The target is a PASTA domain-containing protein from the bacterium Microbaculum marinum, and the chain used here may be only one domain of it. PASTA domains are best known from bacterial proteins that sense or build the cell wall. The binder is a nanobody, a single antibody domain that meets its target mainly through three loops, CDR1, CDR2 and CDR3. Both chains are numbered sequentially from their first residue.

Target sequence: MPIRSTGIVLATLAGVTIPMCNASAALAPEYDRARQFAAVAEDGDVAAALADHGLIDRIEWMEDLTYKVWSQNCFVLVTLAPVPPKDGMVGATDYDPAPGTVECE

Starting nanobody: DVQLVESGGGLVQPGGSLRLSCAASGDISRIVFVGWYRQAPGKQRELVATISMDGYEYYADSVKGRFTISRDNAKNTVYLQMNSLRPEDTAVYYCNAFKLLGGGTLYLYWGQGTLVTVSS

Here is the predicted structure of the unmutated complex.
């Protein structure tokens, strides 16, 4: 049984559905951040920005919606733009990553 | 400290099925997601599917309804069941694992890849 709600209801059973009312407000912070990491790691523009430097090997959370994404000694800062779910579908906020300029140390 | 070994790739006809496996070993205690990516020749690597430790699943739109990601905790193995395969699914498929450590840093570990060819 979920323990706390701050304007959203989280009901957790082992391996069962987490209630999702509005995308960004419906998920526990740990889930939402994990989804943001996944969005950054899966984004084609982020991968393309680092393509000449190898595979993404590290993602650091800097602050809300901002990530530093590394390939070896090179990185790009990535800002996420939230995209709300459509048409009453169950789901969390989608994110549209926007990579910056690659910097190498 | 995390090793990932993919298997199950091969040659299959359009409409066929394959199941990929990703066996994880080493220090796997803080893995939060496991994912499958693919890279076709001349294309960027793209996400195919992910599964969280709590079982939350994500799929790319191009594979929804055809691919299923699953996890066997007893074997520390994640599977990708690929049905209704099409020639555009031809790619090297990579497993990765996302390990969350203190300080808000996510480390990514990659397997070596397994080739899937969908051709008549």
């Amino acid at each position: 049984m979920p323990i706390r709600s701050t304007g959203i209801v989280l009901a957790t059973l082992a391996g069962v559905t987490i209630p999702m009312c509005n995308a960004s407000a419906a998920l526990a912070p740990e889930y939402d951040r994990a989804r943001q990491f996944a969005a950054v790691a899966e984004d084609g523009d982020v991968a393309a920005a680092l393509a000449d430097h190898g595979l993404i090997d590290r993602i650091e959370w800097m602050e809300d919606l901002t990530y530093k994404v590394w390939s070896q000694n090179c990185f790009v800062l990535v800002t996420l733009a939230p995209v709300p779910p459509k048409d009453g579908m169950v789901g969390a906020t989608d994110y549209d990553p926007a990579p910056g300029t690659v910097e190498c140390e | 400290d995390v090793q990932l070994v993919e298997s199950g790739g091969g040659l299959v006809q359009p409409g066929g099925s394959l199941r990929l496996s990703c066996a994880a070993s080493g220090d796997i205690s803080r893995i939060v997601f496991v994912g499958w990516y693919r890279q076709a020749p001349g294309k960027q690597r793209e996400l195919v599917a992910t599964i969280s430790m709590d079982g939350y699943e994500y799929y790319a739109d191009s594979v929804k309804g055809r691919f299923t990601i699953s996890r066997d905790n007893a074997k520390n193995t994640v599977y990708l069941q690929m049905n209704s395969l099409r020639p555009e699914d031809t790619a090297v498929y990579y497993c990765n694992a996302f390990k969350l450590l203190g300080g808000g840093t996510l480390y990514l570990y990659w397997g070596q890849g397994t080739l899937v060819t969908v051709s008549s």

The site on the target combines a helical face with the edge of a strand. The helices supply Tyr31, Arg33, Phe37, Ala38, Ala41, Glu42, Ala48 and Ala51; a loop supplies Leu55 and Ile56; the strand runs from Asp57 through Arg58, Ile59 and Glu60 to Trp61. It is a largely greasy surface with a few charges set into it. Structures and binding effects alike are computed here, not measured. For the starting nanobody, the model cannot settle on a reliable placement against the target.

The first trial changes Tyr56 to Ile in CDR2. With the starting complex so poorly defined, no contact can be assigned to the tyrosine. Should Tyr56 become Ile, recognition of the target is predicted to continue unaltered, so the starting design stays in place. The isoleucine cannot be placed reliably either, and the contacts therefore offer no explanation.

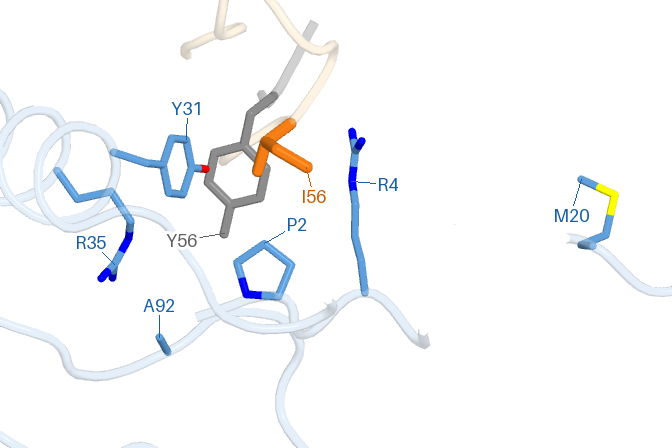
Close-up of Tyr56 to Ile, with the old side chain in gray, the new one in orange and target residues, including Tyr31 and Arg35, in blue. The close-ups each come from a single predicted structure, whose polar contacts are dashed; some don't hold up in repeat predictions, and the text doesn't count them.

The next trial changes Leu108 to Val in CDR3. The leucine, too, has no dependable contacts to describe. Evaluated for its effect on binding, the edit gets a favorable predicted call, and it is carried forward. Val108 now rests against the target's Ile56 and Asp57, and its backbone hydrogen-bonds to the backbone of Asp57. A compact, branched side chain probably suits this spot beside the strand.

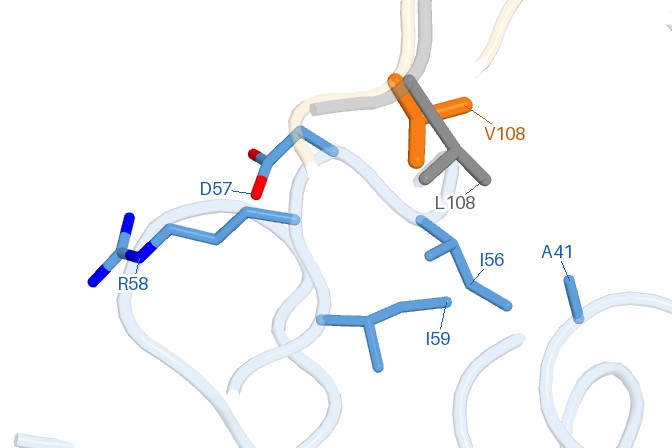
Close-up of Leu108 to Val, with target residues Ile56, Asp57 and Ile59 among those drawn.

The same position is edited again, Val108 to Gly. At stake are the valine's contacts with Ile56 and Asp57 and the backbone pairing with Asp57. For the glycine variant, the predicted strength of binding shrinks, and Val108 stays. The model no longer places this residue reliably. Glycine has no side chain to set against Ile56 and is more flexible, which likely costs the loop its hold.

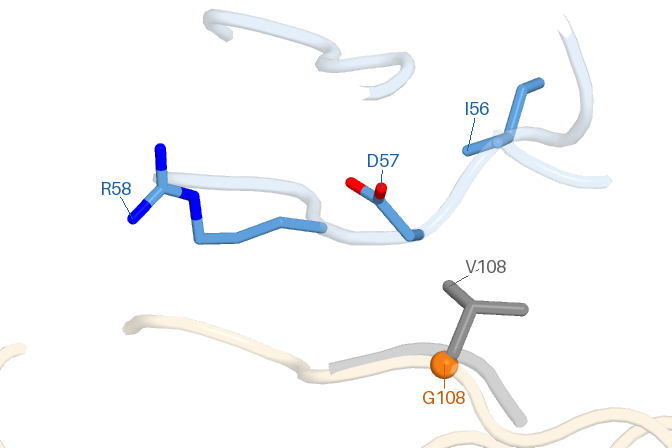
Close-up of Val108 to Gly, with target residues Ile56, Asp57 and Arg58.

Attention moves along CDR3 with Gly104 to Ile. In the best design so far, Gly104 pairs backbone to backbone with the target's Trp61. On this prediction, the edit would make binding no different, and Gly104 is kept. The backbone pairing survives and the isoleucine lies against Trp61. Elsewhere, the binder's Leu100 gains contact with Phe37 while its Thr105 loses Glu60. These gains and losses may simply offset one another.

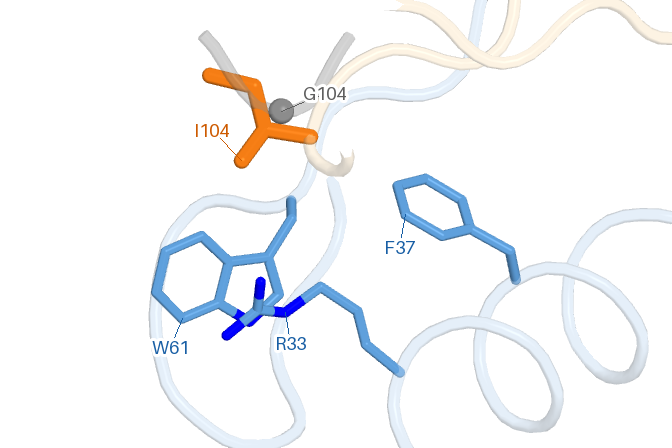
Close-up of Gly104 to Ile, with target residues Arg33, Phe37 and Trp61.

Two edits now come together: Tyr56 to Gly in CDR2 and Val108 to Phe in CDR3. Tyr56 makes no lasting contact with the target, whereas Val108 holds Ile56 and Asp57 as before. The double variant is predicted to bind far more loosely than the best design so far, and neither edit is kept. Neither new residue can be placed with any assurance. The bulky aromatic ring may be too large for the valine's place, but the pairing prevents a firm assignment of blame.

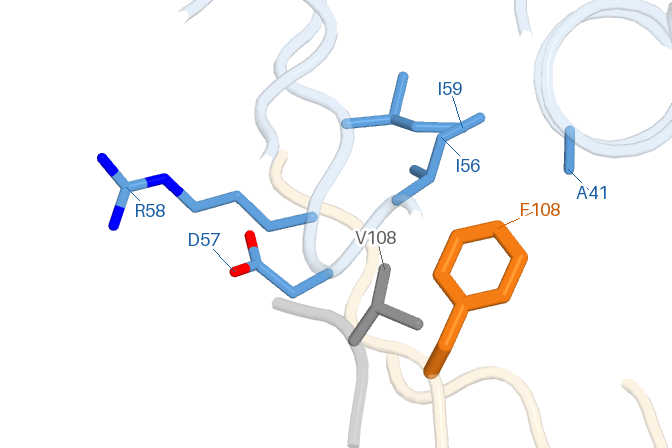
Close-up of Val108 to Phe, with target residues Ala41, Ile56, Asp57 and Ile59 among those drawn.

In CDR2, Tyr58 is edited to Asn. The tyrosine lies against the target's Glu42. When introduced into this binder, the edit is predicted to improve binding to the target, and Asn58 joins the design. The asparagine hydrogen-bonds to Glu42; Leu100 also gains contact with Phe37, while Thr105 lets go of Arg58. A likely reason is that a small polar amide answers a charged carboxylate better than a large ring does.

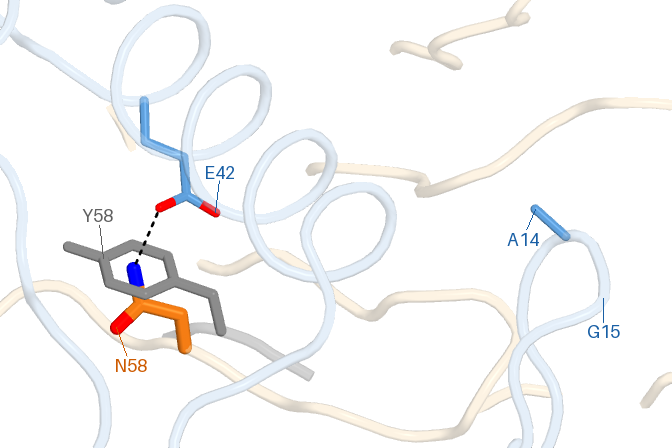
Close-up of Tyr58 to Asn, with target residues Ala14, Gly15 and Glu42.

Another CDR2 edit takes Asp54 to Leu. The aspartate has no lasting contact with the target. Should it be made, recognition of the target is predicted to deteriorate, so Asp54 remains. The leucine only grazes Tyr31, the whole pose shifts, and Leu100 loses Phe37. Losing the negative charge may matter, though Asp54 touches nothing that would show why.

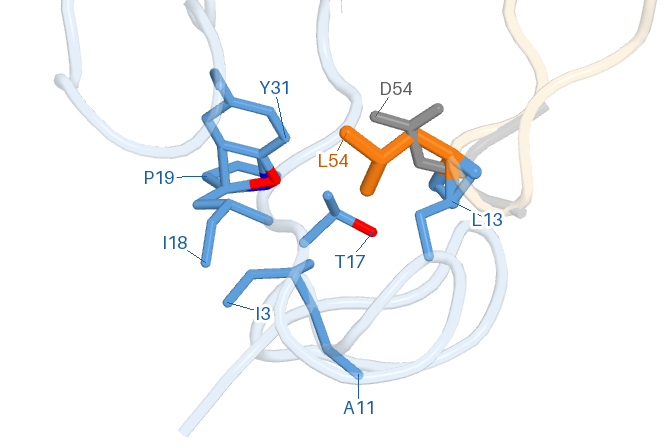
Close-up of Asp54 to Leu, the old binder laid onto the new pose, with target residues Tyr31, Leu13 and Ile18 among those drawn.

Asp54 is edited once more, this time to Met, together with Thr105 to Lys in CDR3. Asp54 is still without a lasting contact, while Thr105 lies against Glu60. Evaluated as a pair, the edits draw an unfavorable predicted call, and both are dropped. Met54 merely brushes Tyr31, Lys105 has only marginal contact with Phe37, Ile59 and Glu60, and the pose shifts. The lysine's charge is opposite to that of Glu60, yet no salt bridge appears. The two edits cannot be separated here.

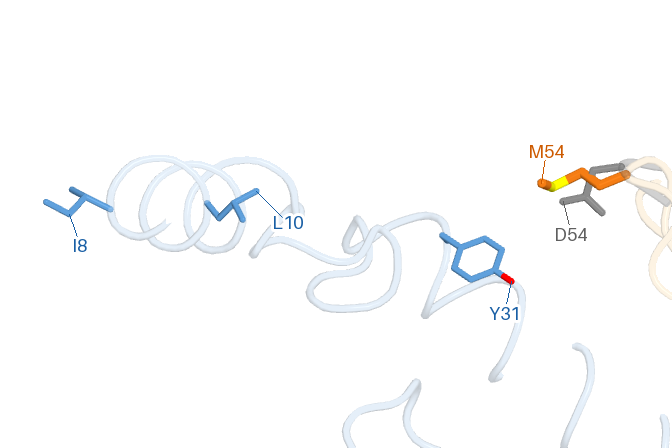
Close-up of Asp54 to Met, with target residues Ile8, Leu10 and Tyr31.

Next comes Asp54 to Ser, on its own. The starting point is the same aspartate, free of lasting contacts. For the serine variant, the predicted strength of binding shrinks, and Asp54 stays. Ser54 makes no lasting contact either; Thr105 gains Arg58, but Leu100 loses Phe37. Serine is small and polar yet uncharged, so the result fits the idea that the negative charge helps, perhaps indirectly.

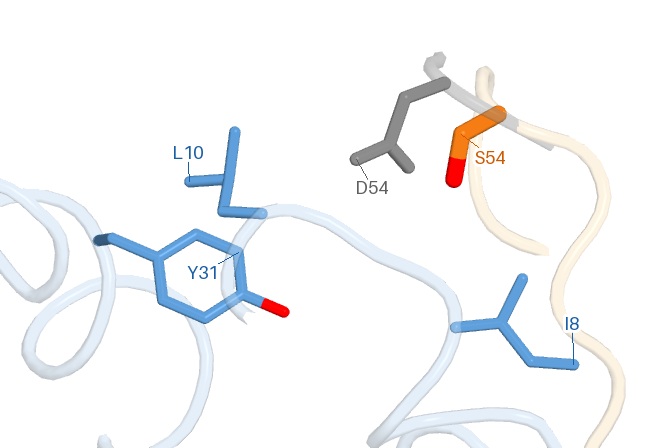
Close-up of Asp54 to Ser, with target residues Ile8, Leu10 and Tyr31.

Another pair follows: Thr50 to Gly in CDR2 and Leu106 to Trp in CDR3. Thr50 both hydrogen-bonds to Glu42 and lies against it. Leu106 nestles against Phe37 and Ile59 and pairs backbone to backbone with Ile59. On this prediction, the two edits together would make binding weaker, and neither is kept. Gly50 loses Glu42. Trp106 keeps the leucine's contacts and adds Tyr67, but the pose shifts. Val32 and Phe98 pick up Phe37, Phe98 also reaches Ile59, and Leu100 loses Phe37. Glycine's lack of a side chain explains the lost contact with Glu42, but not how the penalty divides.

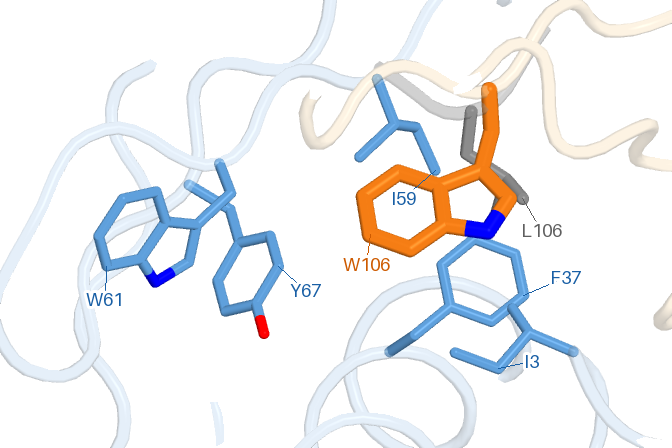
Close-up of Leu106 to Trp, with target residues Phe37, Ile59, Trp61 and Tyr67 among those drawn.

Back at position 56, the edit is Tyr56 to Phe. The tyrosine makes no lasting contact with the target. The variant is predicted to bind on par with the best design so far, which keeps its tyrosine. Phe56 makes no lasting contact either. The swap removes only a hydroxyl, and nothing at the interface appears to depend on it.

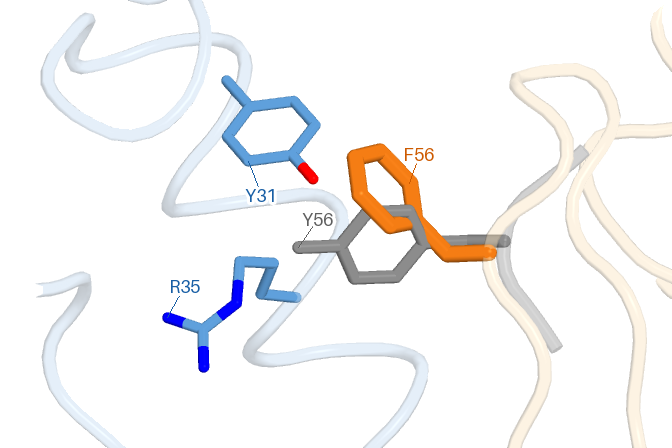
Close-up of Tyr56 to Phe, with target residues Tyr31 and Arg35.

Thr50 is edited alone, to Arg. As before, the threonine hydrogen-bonds to Glu42 and rests against it. When introduced into this binder, the edit is predicted to impair binding severely, and Thr50 is retained. Arg50 does form a salt bridge with Glu42 and lies against Ala38, but the pose shifts. Phe33 trades Ala41 for Ala34, Gln44 loses Ala51, Tyr56 gains Tyr31 and Thr105 gains Arg58. The long side chain probably needs more room than the threonine left, and the salt bridge does not make up for the disruption.

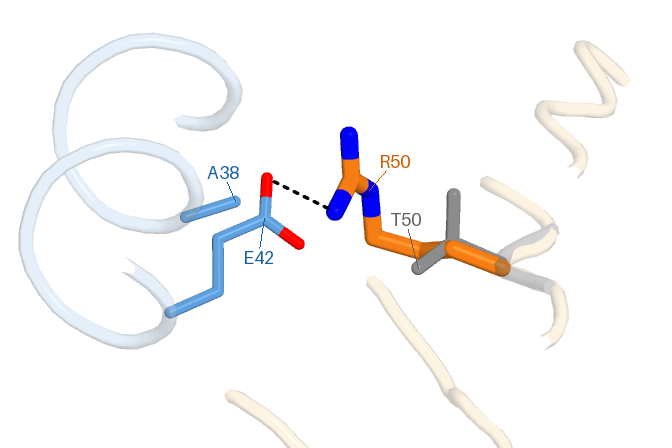
Close-up of Thr50 to Arg, the old binder laid onto the new pose, with target residues Ala38 and Glu42.

A further pair combines Glu57 to Thr in CDR2 with Gly104 to Asp in CDR3. Glu57 has no lasting contact, and Gly104 pairs with the backbone of Trp61. Should both be made, recognition of the target is predicted to improve, and both are carried forward. Thr57 still touches nothing lastingly. Asp104 keeps the backbone pairing and now lies against Trp61, the backbone of Gly103 gains a hydrogen bond to Arg33, and Thr105 loses its packing against Glu60. Ile104 also reached Trp61 without any predicted gain, so that contact alone is unlikely to be the reason. The share owed to each edit is unknown.

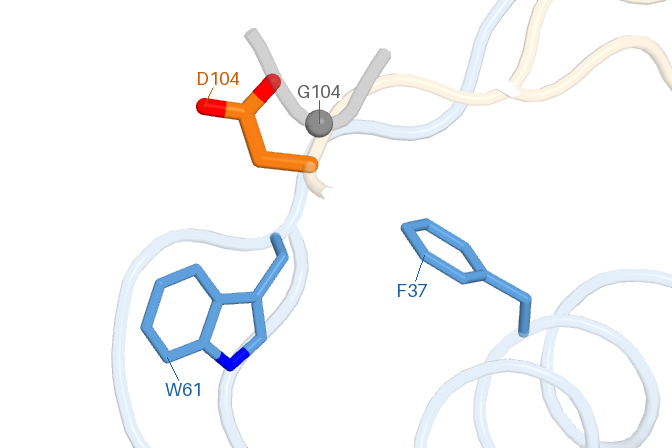
Close-up of Gly104 to Asp, with target residues Phe37 and Trp61.

In CDR1, Phe33 is edited to Met. The phenylalanine lies against Ala38 and Ala41 on the target's helical face. Evaluated for its effect on binding, the edit gets an unfavorable predicted call, and Phe33 stays. Met33 keeps Ala38 but loses Ala41. Methionine is greasy but lacks the broad aromatic ring, which probably covers these small alanines better.

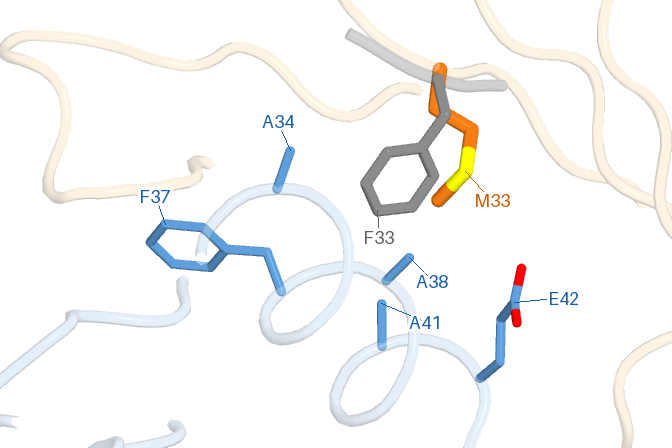
Close-up of Phe33 to Met, with target residues Ala38, Ala41 and Glu42 among those drawn.

Two CDR3 edits come together: Gly103 to Pro and Thr105 to Ile. The backbone of Gly103 hydrogen-bonds to Arg33, and Thr105 has slight contact with Phe37, Ile59 and Glu60. For the double variant, the predicted strength of binding shrinks, and both original residues are kept. Pro103 only skims Arg33. Ile105 settles against Glu60, but Leu100 loses Phe37 and Leu106 loses its packing against Ile59. Proline's rigidity may disturb the loop, though the isoleucine could contribute too.

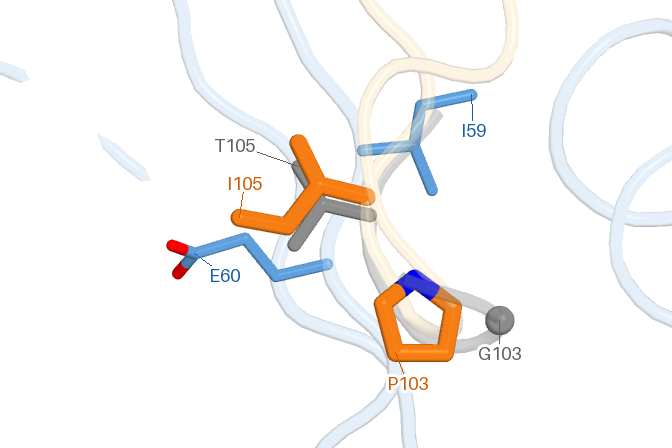
Close-up of Thr105 to Ile and Gly103 to Pro, with target residues Ile59 and Glu60.

The edit at position 106 is now Leu106 to Ala, alone. The leucine rests against Phe37 and Ile59 and pairs backbone to backbone with Ile59. On this prediction, the edit would make binding far weaker, and Leu106 is kept. Ala106 retains the backbone pairing and touches Phe37, but no longer packs against Ile59. The shorter side chain probably leaves too little greasy surface in a central spot.

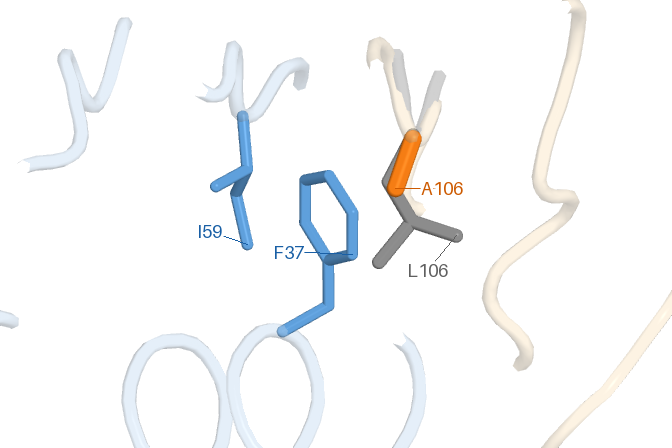
Close-up of Leu106 to Ala, with target residues Phe37 and Ile59.

The overall best is therefore the design carrying Leu108 to Val, Tyr58 to Asn, Glu57 to Thr and Gly104 to Asp. It is predicted to bind far better than the starting nanobody, and the model places its interface with moderate confidence.

Best design: DVQLVESGGGLVQPGGSLRLSCAASGDISRIVFVGWYRQAPGKQRELVATISMDGYTNYADSVKGRFTISRDNAKNTVYLQMNSLRPEDTAVYYCNAFKLLGGDTLYVYWGQGTLVTVSS

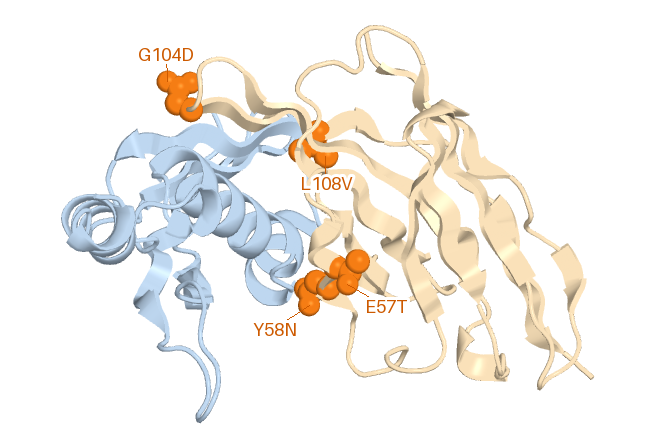
The whole final complex, with the target in pale blue, the binder in pale orange and the side chains that differ from the start as orange spheres.

What the predictions favor is a CDR3 that runs along the target's strand, backed by CDR1 and CDR2 on the helices. Position 106 wants a sizeable aliphatic side chain against Phe37 and Ile59: alanine is too small, and tryptophan fared poorly, though only alongside a second edit. Position 108 favors valine beside Ile56 and Asp57, over both leucine and glycine; phenylalanine looks unpromising but was never tried alone. Around Glu42, modest polar residues do best, with threonine at 50 and asparagine at 58. An arginine at 50 shows that a salt bridge can form and binding still be predicted to suffer.

Position 33 favors an aromatic ring over the alanines of the helix. Asp54 is best left alone, since every replacement tried there came out worse, although its contacts do not say why. Position 104 accepts isoleucine without penalty, and aspartate arrived with a gain it shares with threonine at 57. Gly103 is best not made proline, with the caution that this edit was tested only in company. Position 56 tolerates isoleucine and phenylalanine, so it offers little leverage. Framework residues such as Trp110 and Arg45, which meet Leu55, also belong to the modelled interface, but their side chains were not tested.